# A nanobody on the loops and strands of a DUF4280 protein

Let's begin with the surface this nanobody covers. Our target is a DUF4280 domain-containing protein, possibly just one domain of it, and the site is a patch of strands bordered by proline-rich loops. It offers nonpolar side chains, a few polar ones, and exposed backbone for hydrogen bonding.

Here is the target: MSGFLLNTGSTLLCPHAGQVSIITTNVRVKVDGQPAVTFSDTYLVSGCPFTIPPSKPQPCVKVQWLVPATRVRVGGQPVLLQSSSGLCQSAEQIPQGPPNVVMTQVRVKGT

And here is the starting nanobody: QVQLQESGGGLVQPGGSLRLSCAASGTDFEYYGQGWYRQAPGKERELVASIYSHGTARYAESVEGRFTISRDNVKNTLYLQMNSLKPEDTAMYYCRDFYTQSWGQGTQVTVSS

Co-folded model of the target and the binder:
Amino acid sequence: MSGFLLNTGSTLLCPHAGQVSIITTNVRVKVDGQPAVTFSDTYLVSGCPFTIPPSKPQPCVKVQWLVPATRVRVGGQPVLLQSSSGLCQSAEQIPQGPPNVVMTQVRVKGT
Amino acid sequence: QVQLQESGGGLVQPGGSLRLSCAASGTDFEYYGQGWYRQAPGKERELVASIYSHGTARYAESVEGRFTISRDNVKNTLYLQMNSLKPEDTAMYYCRDFYTQSWGQGTQVTVSS
């Protein structure tokens, strides 16, 4: 499906409202003034406070993407779209739910 | 099935206050994060307040100090207390649960003299 591309300026949250940091090596291909981000980039979650009741910590620490763009690529890697699907995971790789794209650029759509 | 129902919107004068509610069924807010969003005509939805699964809140700069997000886990209800309202706060307000990614139908807030 089509959707707005993610870039390094996009705001993403885990299901517990922890923040996602995007680490990419792409400095060349920009979308709305910031580098586009891809399926192979690193997506880390910080500040997730989730505990299994009553007090066992199990915060989200990373995003594993599942379905990136099907046509648009950067450096041979599919880009991520607002419509892309993935899973936030704990350090034990336990799924915690999907990432939420709170904000991204609104100039460029892809598939 | 997850359902979110916003209420509490209305017409208010600048400097006034409103309290929005979002009642949820089919999900437990307690374990996840939620947010209030708003959408003015011709603009994209924007997050104005979010609450962590443990109750700590974050706010957009444009509303910080004026809005307070809170949650009643027994009633499974999210709230937004909006004080010192300004005309630029006029928008349709939506709640969202970050686990299910569900939206409500929204409640209109209009701030005008």

Every structure and outcome we discuss is computed, so statements about binding rest on prediction, with no measurement behind them. Numbering runs sequentially along each chain, without an antibody scheme.

At the start, the binder's CDR1 and CDR2 lie against target P15, H16, A17 and Q19, along with P49 and P53. CDR3 spans target L13 to A17 and the stretch from Q96 to N100, while the framework reaches target V102 and V106. In each trial, a script mutates the best design so far, which we'll call the incumbent.

## Around the target's H16 and its neighboring loops

Trial 1 is Y52R/Y99R. Binder Y52, in CDR2, rests on target A17 and P49, and binder Y99, in CDR3, on target P15, Q96 and G97. Judged against the incumbent, this variant's predicted hold is far looser. No reliable pose emerges. Long, charged side chains may suit these largely nonpolar spots poorly, but we can't divide the blame between them.

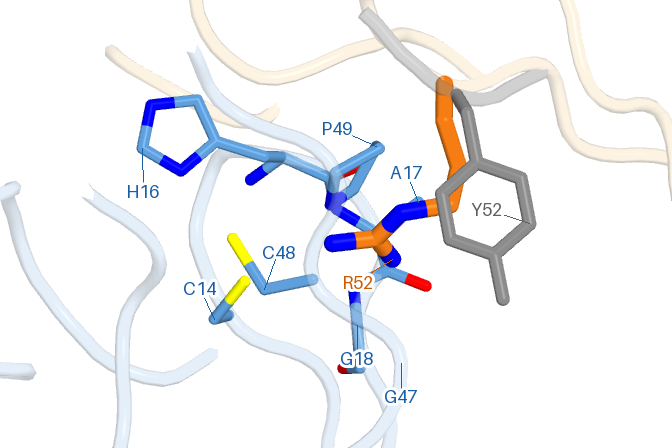
Y52R, laid onto the earlier design's pose near target H16, A17 and P49, with the old side chain gray, the new one orange and target residues blue. Only one of the repeated predictions is pictured each time, with dashes for its possible hydrogen bonds; the description keeps to bonds found in a majority of the models.

Trial 2 is Y32G, in CDR1, where the binder's tyrosine leans on target H16. Next to the incumbent, the variant is predicted to bind much worse, and its placement becomes uncertain. Glycine removes the ring and frees the backbone, so the cause could be lost packing, a floppier loop, or both.

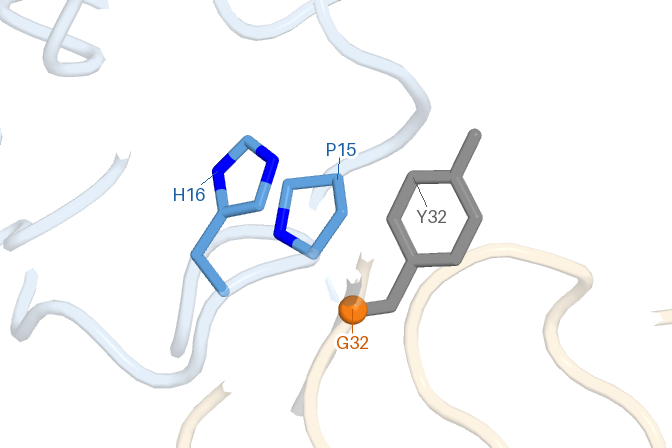
Y32G, laid onto the earlier design's pose beside target P15 and H16.

Trial 3, S53Y, changes a CDR2 serine that also sits against target H16. Predicted binding worsens sharply. We have no trustworthy pose to inspect, but a tyrosine may simply be too large for the space the serine occupies.

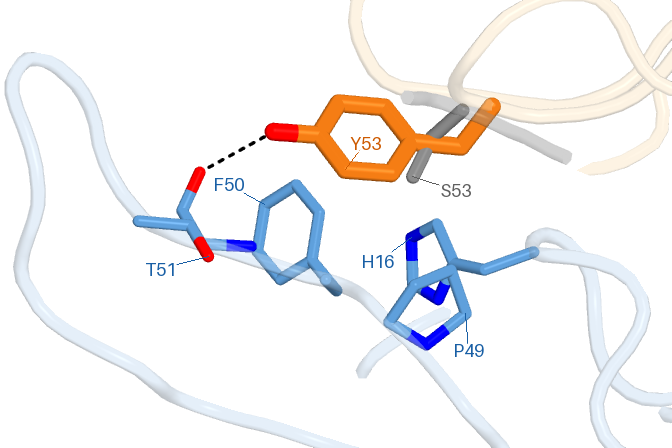
S53Y, with target H16, P49, F50 and T51.

Trial 4 is S50L, at a CDR2 serine with no consistent target contact. This mutation is expected to make the binder bind about the same. The leucine only grazes target L13 and A17, apparently too lightly to matter. We keep the serine.

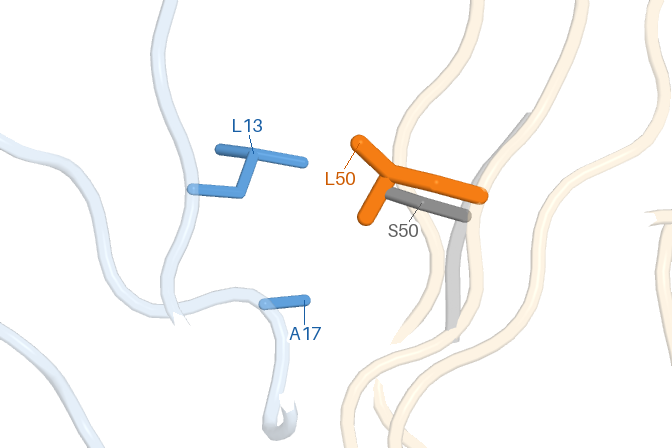
S50L, with target L13 and A17.

Trial 5 is H54Y, where the binder's CDR2 histidine lies against target P49. The modelled hold is far looser than the incumbent's, with no dependable pose. Tyrosine often packs well on proline, so the starting contact doesn't explain this; perhaps the longer side chain won't fit.

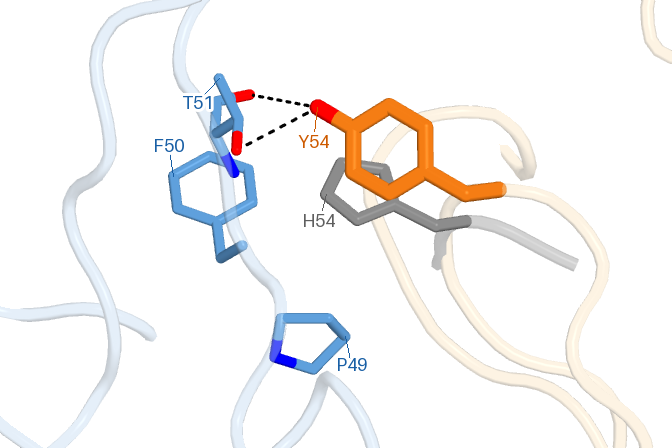
H54Y, with target P49, F50 and T51.

Trial 6, Y99L, changes the CDR3 tyrosine covering target P15, Q96 and G97. The variant is predicted to bind much worse than the incumbent, and it finds no convincing pose. Leucine is still hydrophobic, which suggests that the tyrosine supplies something more, perhaps a flat face to lay against the target's glycine and proline.

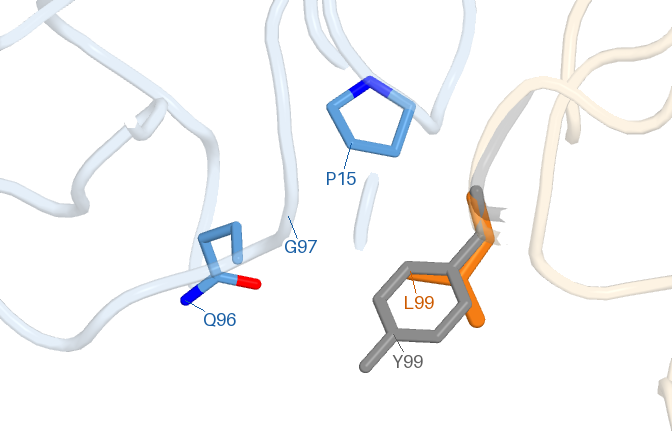
Y99L, with target P15, Q96 and G97.

## The binder's side facing A17 and P49

Trial 7 is Y52H, replacing the tyrosine on target A17 and P49. Predicted binding holds about level. The histidine keeps both contacts and adds a hydrogen bond to the backbone of A17. That bond brings no evident gain, perhaps because the group forming it must give up water. The incumbent stays.

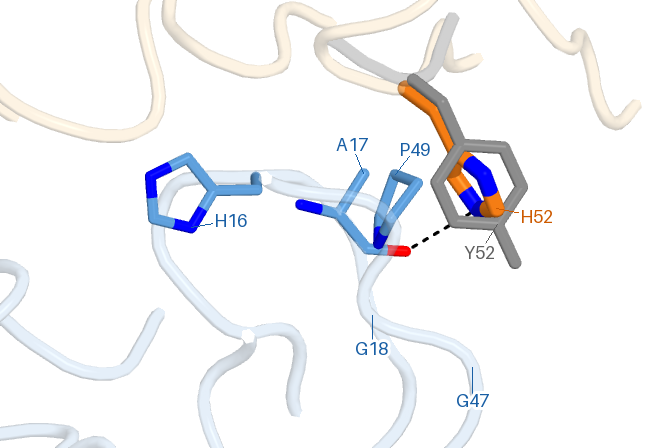
Y52H, with target H16, A17, G18, G47 and P49.

Trial 8, Y52S, starts from that same tyrosine on target A17 and P49. The mutation is predicted to make the binder bind better, and we carry it forward. Notice that the serine only brushes target H16, A17 and P49. So contact at this position doesn't explain the gain. One possibility is that removing the ring lets the surrounding loops settle more comfortably.

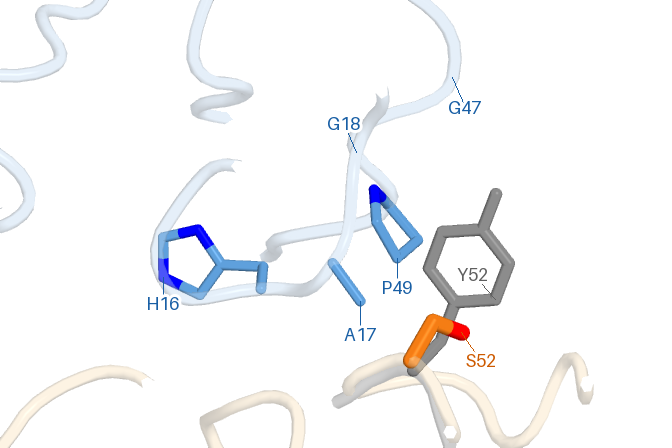
Y52S, with target H16, A17, G18, G47 and P49.

Trial 9 is G33A/S52N. Binder G33, in CDR1, makes a backbone-to-backbone hydrogen bond with target P15, and S52 has those light contacts we just saw. Judged against the incumbent, the predicted hold is firmer, and both mutations stay.

The alanine preserves the hydrogen bond and now presses on target H16 and A17, while the asparagine touches as lightly as the serine did. There are losses too: binder S53 gives up its packing and a backbone hydrogen bond with target H16, and binder F98 leaves target A17. The new methyl group may fill a small gap, but neither mutation is tried alone, so the credit belongs to the pair.

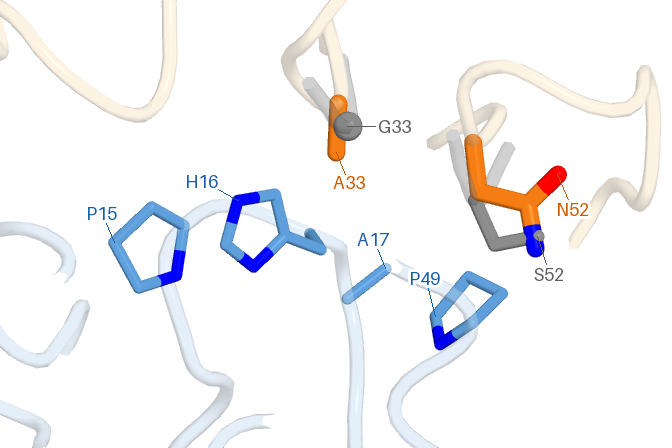
G33A/S52N, with target P15, H16, A17 and P49.

## CDR3 and the target stretch from Q96 to N100

Trial 10 is Q101F. The binder's CDR3 glutamine rests on target P98 and hydrogen-bonds to both N100 and the backbone of P99. Next to the incumbent, the variant is predicted to bind far worse. Phenylalanine keeps the P98 contact but loses both bonds, and binder Y99 comes away from target P15. Those polar partners probably need a side chain that can hydrogen-bond.

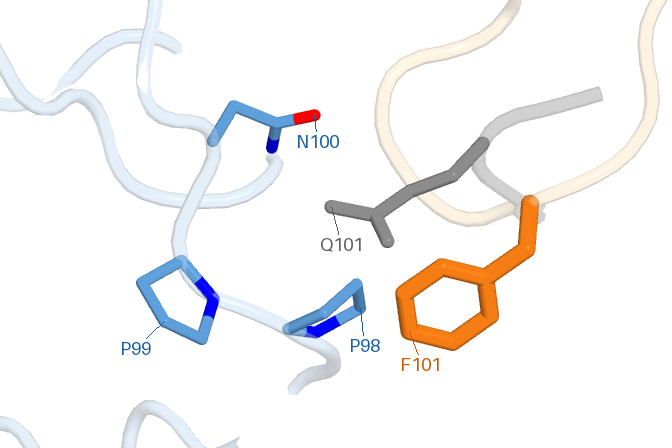
Q101F, with target P98, P99 and N100.

Trial 11 is F98H/Q101M. Binder F98 sits against target L13, P15 and N100, with its backbone hydrogen-bonded to N100, and Q101 has the contacts just described. Computed binding worsens greatly. The histidine loses L13 but keeps the rest, and the methionine retains only target P98. Losing the glutamine's bonds echoes the previous trial, though either mutation could be responsible.

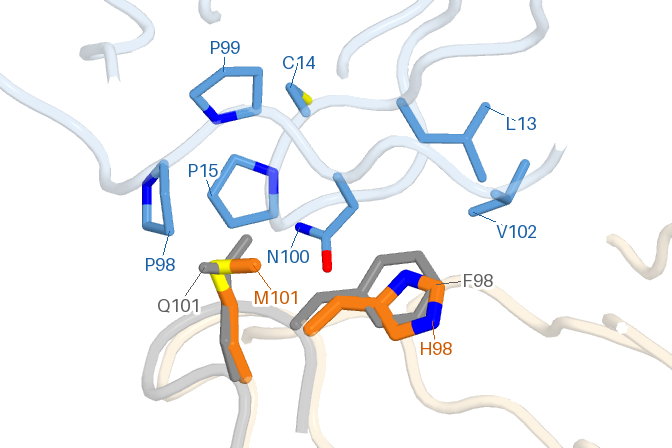
F98H/Q101M, with target L13, P15, P98, P99, N100 and V102.

Trial 12, F98L, changes only the phenylalanine on target L13, P15 and N100. It is expected to make the binder bind worse, though the drop is less severe. Leucine keeps the same partners and the backbone bond, and binder Q101 even gains packing against target N100. The contacts alone don't account for the loss; the smaller side chain may fill the space less completely.

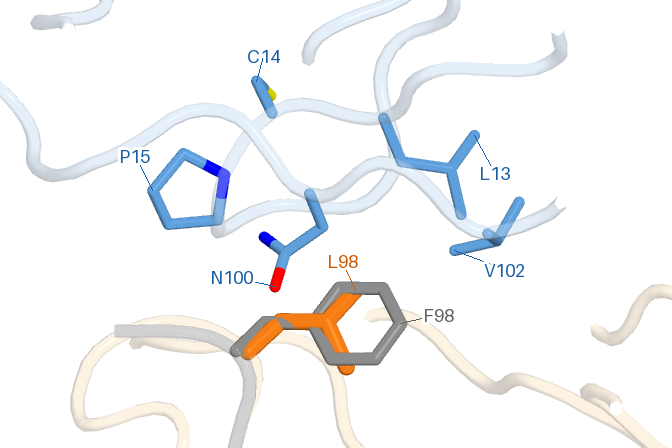
F98L, with target L13, C14, P15, N100 and V102.

Trial 13 is F98D, at the same spot over target L13, P15 and N100. The predicted hold is far looser than the incumbent's, and no credible pose remains. Aspartate would put a charge against leucine and proline, which is likely to be costly. Taken with the previous trial, this suggests that both size and nonpolar character matter here.

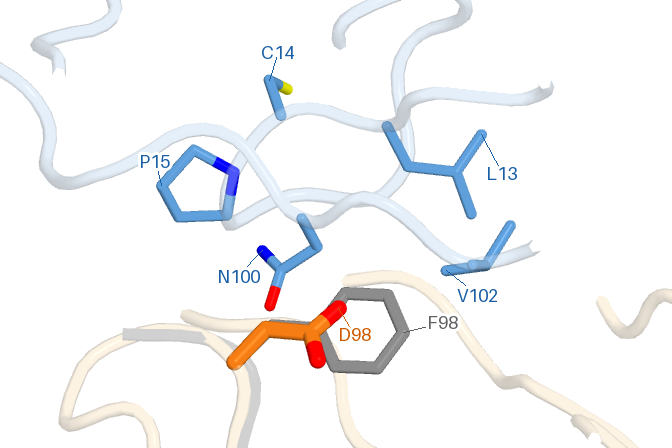
F98D, laid onto the earlier design's pose near target L13, P15, N100 and V102.

## The contacts flanking P15 and L13

Trial 14 is Y32S/Q101F. In the current incumbent, binder Y32 touches target P15 as well as H16, and Q101 still engages target P98, P99 and N100. The variant is predicted to bind much worse, and its pose is unresolved. Q101F already does great damage by itself, so we learn little about serine at position 32.

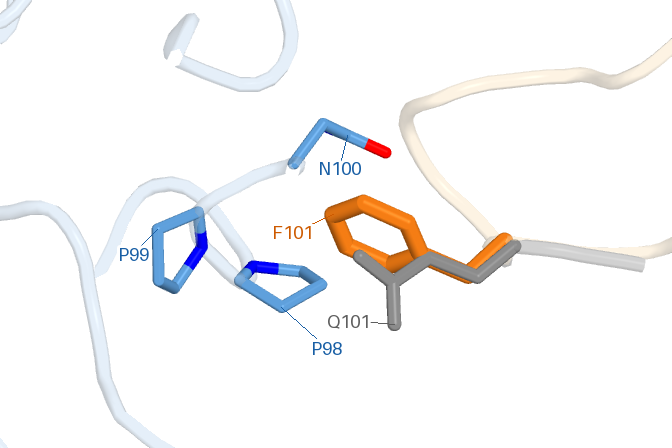
Q101F, laid onto the earlier design's pose beside target P98, P99 and N100.

Trial 15, Y99D, returns to the binder tyrosine over target P15, Q96 and G97. Predicted binding worsens steeply. The aspartate merely skims target P15, G97 and P98, and Q96 is lost. It is probably too short to cover this surface, and its charge may add a penalty.

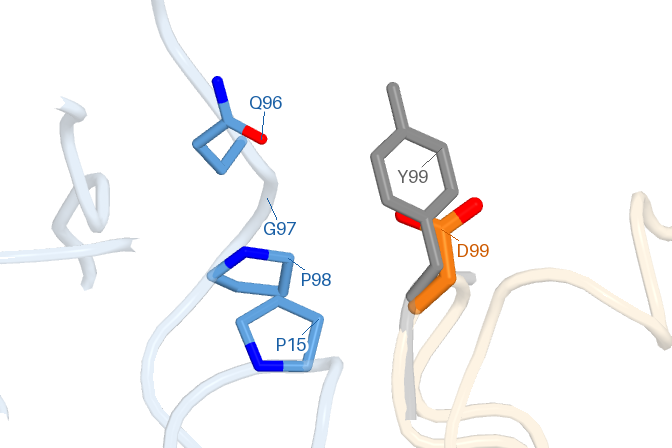
Y99D, with target P15, Q96, G97 and P98.

Trial 16 is Y99S, again replacing the ring on target P15, Q96 and G97. The mutation is predicted to make the binder bind far worse. Serine makes only glancing contact with target P15 and P98. Since neutral serine and hydrophobic leucine both fare badly, charge can't be the whole story. The common thread appears to be the missing aromatic ring.

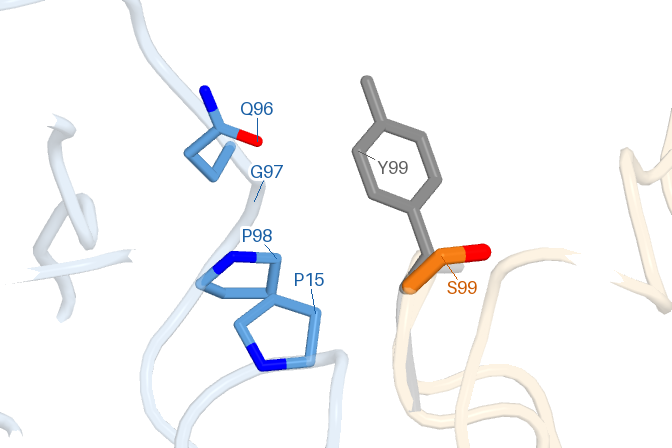
Y99S, with target P15, Q96, G97 and P98.

Trial 17 is S50L, this time in a binder carrying A33 and N52, where the serine lightly touches target L13. Judged against the incumbent, the predicted hold is firmer, and we keep the mutation. The leucine now packs properly against L13, a natural nonpolar pairing. Remember that the same mutation made no real difference in trial 4. The intervening changes at positions 33 and 52 may have made room for it or shifted it into reach.

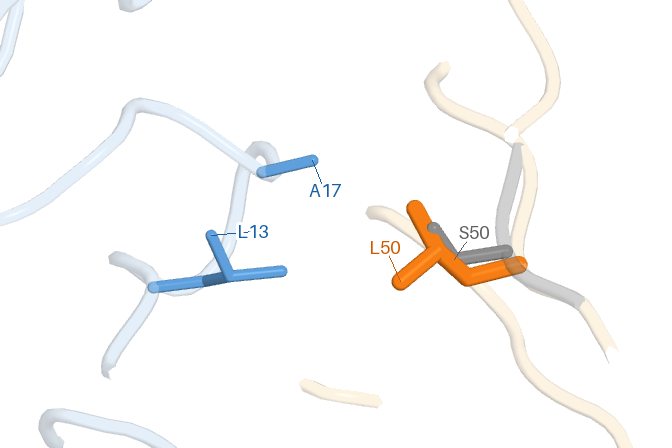
S50L, with target L13 and A17.

## The interface as a whole

The best design carries G33A/S50L/Y52N. It is predicted to bind far better than the starting nanobody, and its interface is modelled with confidence.

Its sequence is: QVQLQESGGGLVQPGGSLRLSCAASGTDFEYYAQGWYRQAPGKERELVALINSHGTARYAESVEGRFTISRDNVKNTLYLQMNSLKPEDTAMYYCRDFYTQSWGQGTQVTVSS

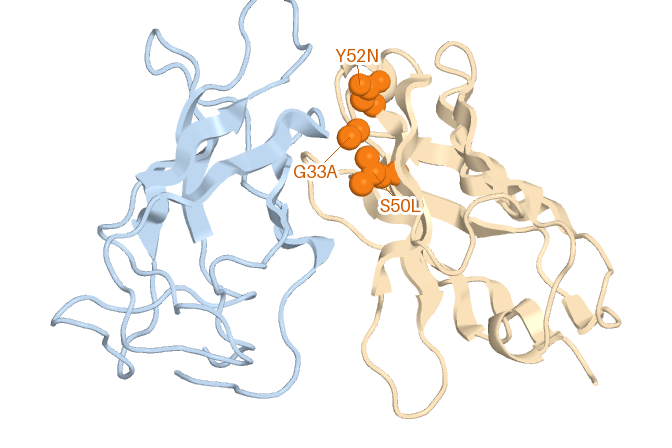
The whole final complex, with the target pale blue, the binder pale orange and the side chains that differ from the start as orange spheres.

So what does this target want? The predictions favor keeping the CDR3 trio intact. Binder position 98 prefers a large nonpolar ring, with phenylalanine covering target L13, P15, N100 and V102. Position 99 prefers tyrosine against target Q96 and G97. Position 101 prefers glutamine, which can hydrogen-bond to target N100 and the backbone of P99.

Around target P15 to A17, they favor binder Y32, with alanine at 33 paired with asparagine at 52. In that setting, leucine at 50 adds useful packing on target L13. Serine at 53 and histidine at 54 are best left alone. Binder Y31, E44, L47 and R58 also make contacts, but no trial tests their importance.

The predictions argue against tyrosine at 53 or 54, glycine at 32, smaller or charged replacements for the CDR3 rings, and a nonpolar residue at 101. And as positions 50 and 52 show, they can favor a smaller side chain that touches less, or a mutation that helps only after its neighbors change.